Shaping a nanobody against a DUF5301 domain-containing protein

A lysine projects from a helix near the C-terminus of the target, a DUF5301 domain-containing protein from Kandleria vitulina. It offers a binder both a hydrocarbon stem and a charged tip, and it lies in the site covered by the nanobody studied here. Every structure and every effect on binding described below comes from computation, with nothing measured.

Target sequence: MMKKLFACFLCLLLVACGKDHAPLVEKTDNLESITILFSDKSNVYKDKNDMSSIINYLKKAQWTAESINDTPDKKEYGTITLKYKSEETKIYFYSEDNKQYFESPYIGVYEQVQALDTFLVKLSNE

Starting nanobody: DVQLVESGGGLVQPGGSLRLSCAASGFTSSIGVMSWFRQAPGKEREFIGAISVSDGSTYYADSEKGRFTISRDNSKNTLYLQMNSLRPEDTAVYYCAAYEKGGGFPRSRASYWGQGTLVTVSS

In silico complex, binder last:
Amino acid sequence: MMKKLFACFLCLLLVACGKDHAPLVEKTDNLESITILFSDKSNVYKDKNDMSSIINYLKKAQWTAESINDTPDKKEYGTITLKYKSEETKIYFYSEDNKQYFESPYIGVYEQVQALDTFLVKLSNE
Amino acid sequence: DVQLVESGGGLVQPGGSLRLSCAASGFTSSIGVMSWFRQAPGKEREFIGAISVSDGSTYYADSEKGRFTISRDNSKNTLYLQMNSLRPEDTAVYYCAAYEKGGGFPRSRASYWGQGTLVTVSS
């Protein structure tokens, strides 16, 4: 009995250690809008269902690398601004080698298997 | 400008398969996303799914039941819709649509539409 409980405790420690990387999106309450900006074009999302879908899409991105810059060291990138009641969070995005990346400065670079542009077209047509 | 031409529609029996094509021509470098829609008689136009030109990733309407697959051939600027296990309810005009990049990012509304190709599923 006690050794099984000790093994379960070790499993919890391993899970905690395996989550050394913060998720791309942590805060979801009091979200007022999401603004997606690329070059000189922006879209603002205020519908709660749309915002929830975007957040769920972002939460599926998986940490892949350290972020060591204030802004992406890329020729071209966009931003996603999560506006909460009292604060804002900015996430950068770019495509490279046919892969979709998101970057939270000094927190991480995250890879998403499905492109943001196609996801947003789906969202706009359902 | 971009021109879209669908083909491959026709009469098919229930349970059958059909592959639709959409050939894109003109200034196709301005296109970031392509999609399929359909319109059954007496119904509103229905989104089926979309594909990214940049990385080939796909999204399907939540109502899509997994019988349809979207793909694209970059070398031919051709969009495909593979339809399997067809049912009479799939009878519709199928449309190809393309989304122009606005400042490097696709617009939320389609910029270009094909004329459609009729699919009839009947025993």

Residues are numbered sequentially along each chain, without an antibody numbering scheme. At the start, that lysine, target Lys122, packs against binder Phe47 and Tyr59 and forms a salt bridge with binder Asp62. Binder Val33 and Tyr99 meet target Val121, while binder Phe105 lies against target Phe38, Phe93, Leu116, Asp117 and Leu120. Each design is built on the best so far, called the baseline, and compared with it.

The first design makes Phe105→Tyr in CDR3, the third binding loop, and computed binding goes up sharply. The pose shifts: the ring now rests on target Leu120 and Val121, and its backbone hydrogen-bonds to target Tyr45. Binder Glu100 gains a salt bridge with target Lys41, binder Gly103 pairs backbones with that same lysine, and binder Lys101 meets target Phe38. The added hydroxyl may suit the old, largely hydrophobic surroundings poorly and so favor a better-connected loop arrangement. This becomes the baseline.

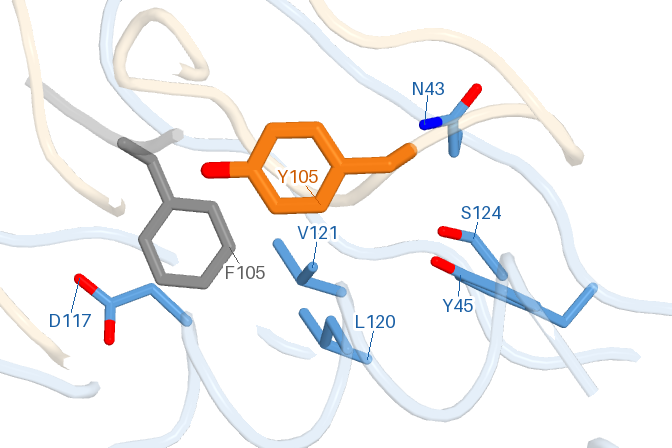
Phe105→Tyr near target Tyr45, Leu120 and Val121, with the old binder laid onto the new pose, the old side chain gray, the new one orange and target residues blue. Dashes in these pictures mark polar contacts in a single prediction; the text goes by what most predictions agree on, which may be fewer bonds.

Ser108→Thr, also in CDR3, is expected to reduce affinity. The serine shares a backbone hydrogen bond with target Ser124, whereas threonine packs against target Leu120 and Ser124. Binder Tyr105 picks up target Phe38, but the newly gained contacts of binder Glu100, Lys101 and Gly103 disappear. Branching next to the backbone may disturb the shape of the loop.

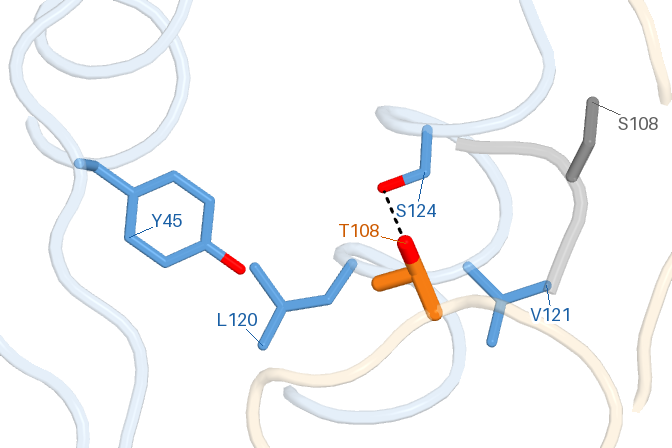
Ser108→Thr beside target Leu120 and Ser124, with the old binder overlaid on the new pose.

The next design combines Gly102→Ser and Arg107→Phe in CDR3, and computed binding falls steeply. Gly102 only grazes the target, and serine finds no lasting contact. Arg107 forms a salt bridge with target Asp50 and hydrogen bonds to the backbone of target Leu123 and Glu126. Phenylalanine can do neither, and in a shifted pose it lies against target Lys41, Ser42 and Asn43. Losing the arginine is a plausible cause, although the two mutations cannot be separated.

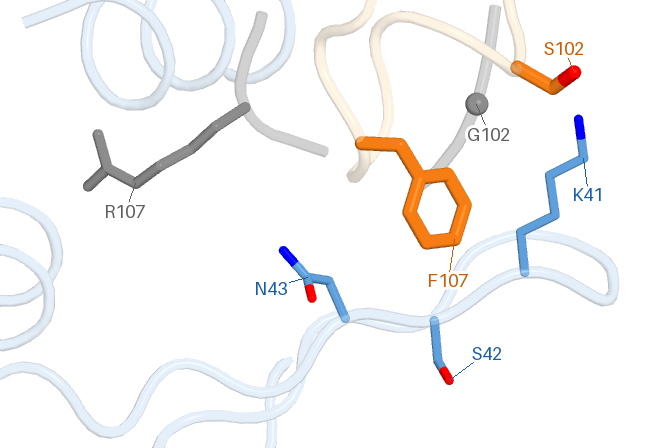
Arg107→Phe and Gly102→Ser with target Lys41, Ser42 and Asn43, the old binder superposed on the new pose.

Tyr59→Leu in CDR2, together with Ser108→Ile in CDR3, lowers predicted affinity. Leucine keeps the tyrosine's contacts with target Phe119 and Lys122 but trades target Thr118 for Gln114. Isoleucine loses the backbone bond to target Ser124, and binder Ser52 loses its hydrogen bond to target Asp117. As with threonine at 108, binder Glu100 and Lys101 let go of their partners, which hints that branching there contributes to the decline.

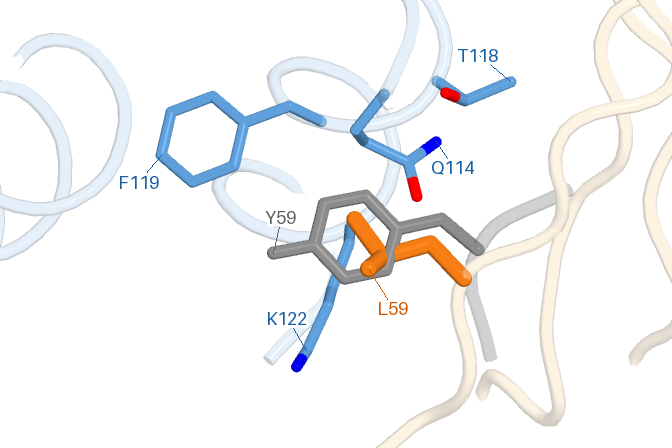
Tyr59→Leu among target Gln114, Thr118, Phe119 and Lys122.

With Tyr59→Trp alone, computed binding goes down a long way. The tyrosine fits against target Thr118, Phe119 and Lys122, but the variant cannot be placed reliably, so its contacts are unknown. The double ring may be too bulky for this part of the helix.

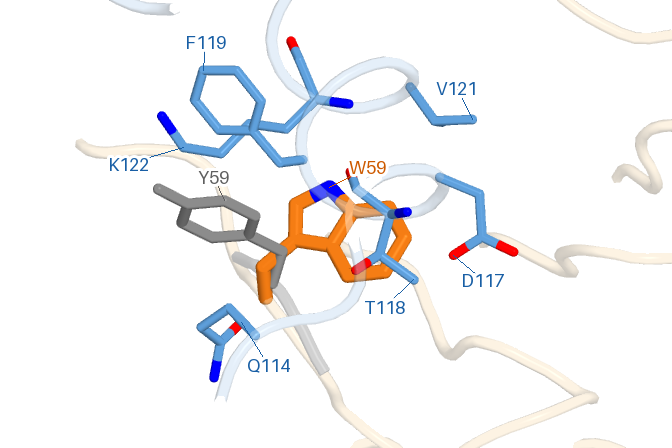
Tyr59→Trp laid onto the earlier pose, near target Thr118, Phe119 and Lys122.

Pro106→Glu in CDR3 is expected to reduce affinity. Proline rests on target Asn43, while glutamate lies against target Lys41 without forming a salt bridge. The hydrogen bonds from binder Gly103 to target Lys41 and from binder Arg107 to target Leu123 are lost. Proline restricts backbone rotation, so it probably helps to position its neighbors.

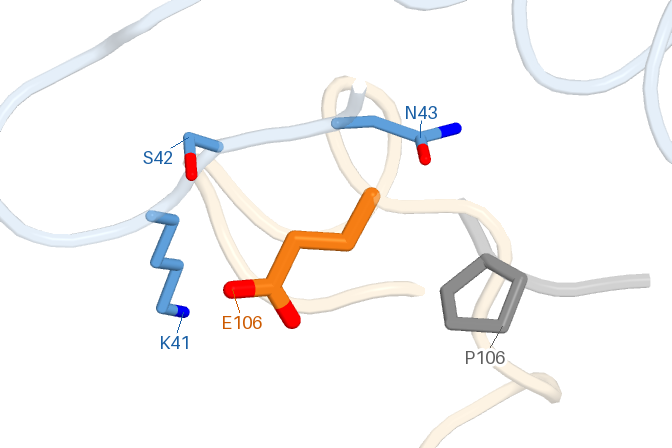
Pro106→Glu beside target Lys41, Ser42 and Asn43, with the old binder laid onto the new pose.

In the same loop, Gly103→Met brings a large drop in computed binding. The glycine's backbone bond to target Lys41 vanishes, methionine settles on no partner, and binder Lys101 leaves target Phe38. A residue without a side chain seems best able to approach the target backbone here.

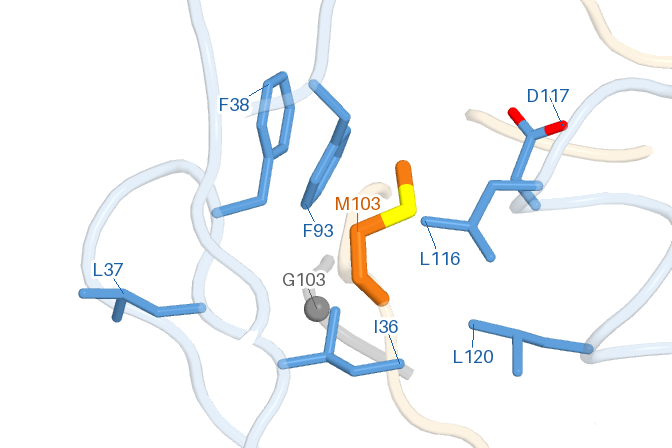
Gly103→Met with target Ile36, Phe38, Phe93 and Leu120.

Tyr99→Phe, near the start of CDR3, is expected to reduce affinity greatly. The tyrosine packs against target Val121 and hydrogen-bonds to target Asn125, and the variant yields no trustworthy pose. Since only the hydroxyl is removed, that hydrogen bond is likely to matter.

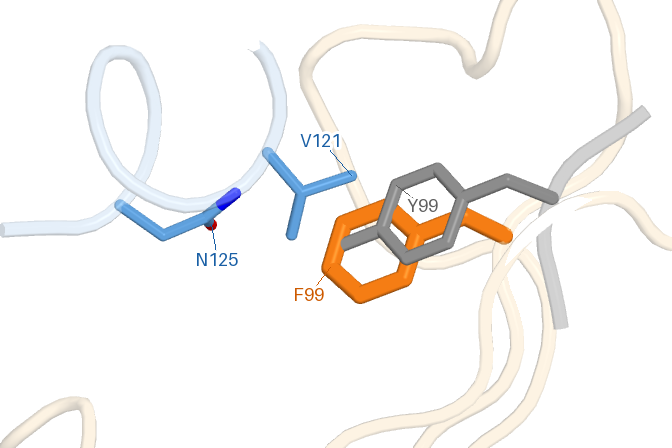
Tyr99→Phe next to target Val121 and Asn125.

In CDR1, Val33→Pro is expected to enhance affinity. Proline keeps the valine's contacts with target Asp117 and Val121 and gives up target Thr118. New hydrogen bonds run from the backbone of binder Val53 to target Asp117, and from that of binder Gly103 to target Tyr45. The compact, rigid ring may help to seat the adjacent loops. Pro33 joins Tyr105 in the baseline.

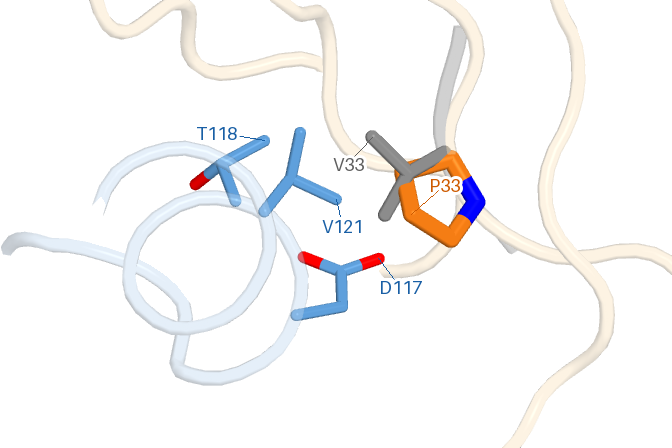
Val33→Pro with target Asp117, Thr118 and Val121.

When Glu100→Trp and Gly103→Leu enter CDR3 together, computed binding goes down sharply. In the baseline, Glu100 pairs with the charge of target Lys41, and Gly103 hydrogen-bonds to target Lys41 and Tyr45. No dependable pose emerges for the variant. Either mutation could be responsible, though the result agrees with the earlier response to methionine at 103.

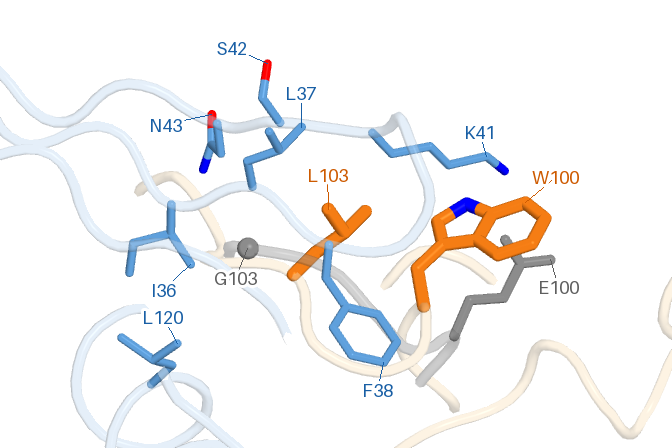
Gly103→Leu and Glu100→Trp near target Phe38, Lys41 and Asn43.

Gly104→Tyr, one step along CDR3, strongly reduces predicted affinity. Glycine only brushes the target, whereas tyrosine packs against target Asp117 and Leu120 and bonds through its backbone to target Asn43. However, binder Gly103 loses its bond to target Lys41, binder Arg107 its bond to target Leu123, and binder Tyr59 its contact with target Phe119. The local gain apparently costs more elsewhere than it returns.

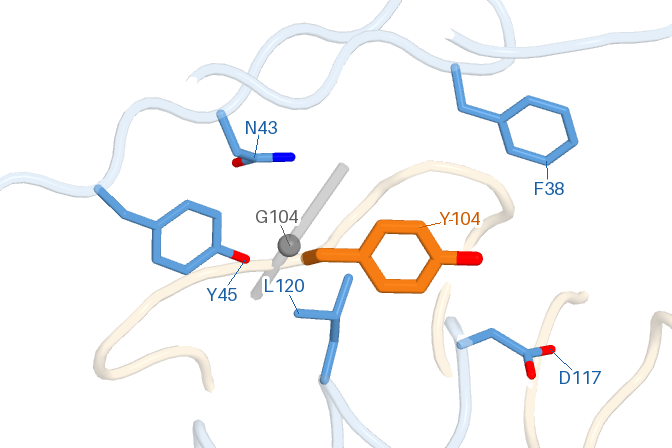
Gly104→Tyr among target Asn43, Asp117 and Leu120.

Ser57→Gly and Tyr59→Asp come together in CDR2, and computed binding goes up. Position 57 makes only glancing contact before and after. Aspartate keeps the tyrosine's contact with target Gln114, gives up target Thr118 and Phe119, and forms a salt bridge with target Lys122. The backbones of binder Tyr60 and Gly104 gain bonds to target Lys122 and Asn43 respectively, while binder Gly103 loses target Tyr45. Pairing with the lysine's charge may be worth more than covering it with a ring, but the glycine could also contribute. Both mutations enter the baseline.

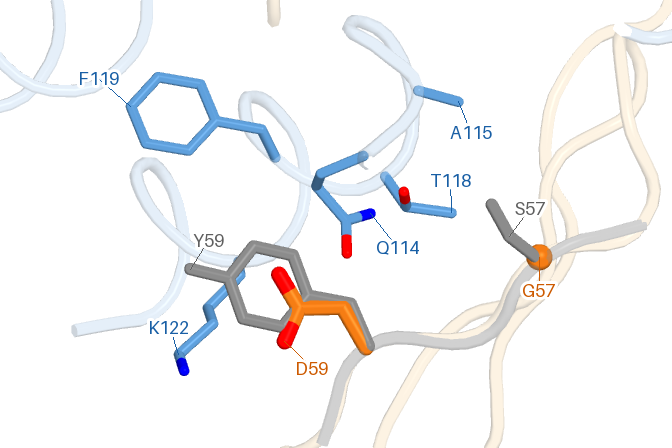
Tyr59→Asp and Ser57→Gly with target Gln114, Thr118 and Lys122.

Asp55→Asn in CDR2 with Tyr105→Asn in CDR3 is expected to reduce affinity severely. The nanobody adopts a different pose: position 55 moves from target Asn98 to target Ala65, and position 105 from target Leu120 and Val121 to target Tyr106. A small polar amide is probably a poor substitute for a ring on that hydrophobic patch, though the lost charge at 55 may matter too.

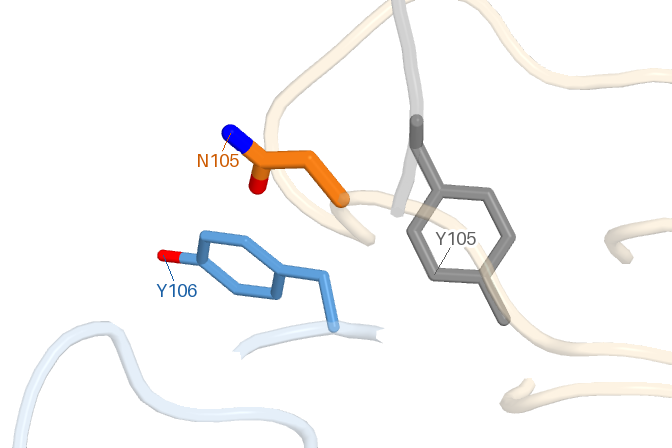
Tyr105→Asn beside target Tyr106, with the old binder overlaid on the new pose.

Pro106→Glu returns on the present baseline, and this time computed binding falls steeply. Both residues merely skim target Asn43 and Ser124. Binder Gly103 again loses its bond to target Lys41, and binder Val53 loses its bond to target Asp117. This supports the inference that the proline acts through loop shape.

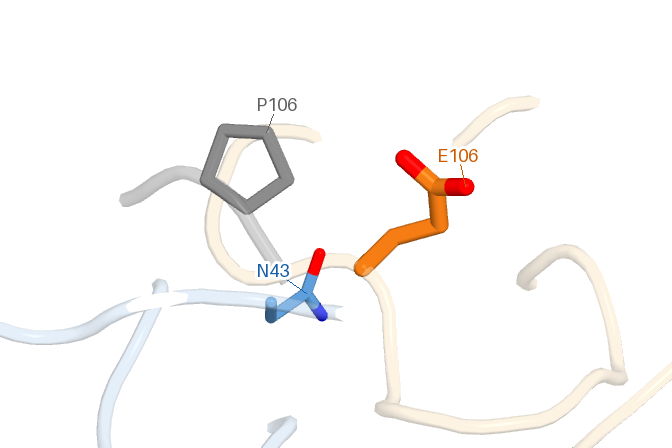
Pro106→Glu near target Asn43, with the old binder superposed on the new pose.

Asp55→Gly in CDR2 causes a large loss of predicted affinity. The aspartate lies against target Asn98, and the variant has no reliable placement. That modest contact does not explain so large an effect.

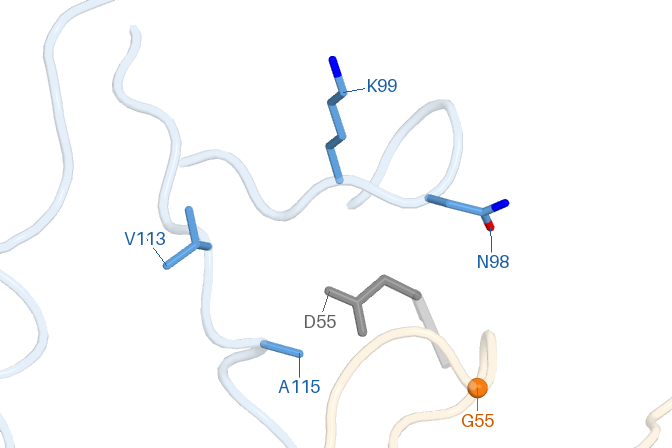
Asp55→Gly laid onto the earlier pose, with target Asn98, Lys99, Val113 and Ala115.

The best design overall carries Val33→Pro, Ser57→Gly, Tyr59→Asp and Phe105→Tyr. Its computed binding is far better than that of the starting nanobody, and its interface is predicted with confidence.

Final nanobody: DVQLVESGGGLVQPGGSLRLSCAASGFTSSIGPMSWFRQAPGKEREFIGAISVSDGGTDYADSEKGRFTISRDNSKNTLYLQMNSLRPEDTAVYYCAAYEKGGGYPRSRASYWGQGTLVTVSS

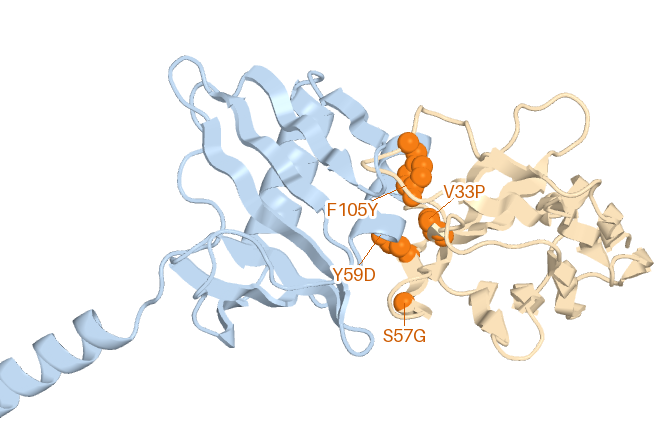
The whole final complex, with the target pale blue, the binder pale orange and the side chains that differ from the start as orange spheres.

The predictions favor a binder that covers the hydrophobic part of the target's C-terminal helix and pairs with the charges around it. Target Val121 is surrounded by binder Pro33, Phe47, Ala50, Tyr99 and Tyr105. Here the models prefer proline to valine at 33, and tyrosine to phenylalanine at both 99, which bonds to target Asn125, and 105, which also covers target Leu120. Around this center, acidic binder residues at 59 and 62 meet target Lys122, with Asp59 tested only alongside Gly57. Binder Glu100 pairs with target Lys41, while basic binder Lys101 and Arg107 pair with target Glu76 and Asp50.

The predictions also favor keeping the binder residues that appear to shape CDR3: glycines at 103 and 104, whose backbones reach target Lys41 and Asn43, proline at 106 and serine at 108. They disfavor bulk at those two glycines, glutamate at 106, branching at 108, tryptophan at 59 and replacement of binder Asp55. On this target, added packing tends to be a poor computed trade when it displaces existing salt bridges and backbone hydrogen bonds.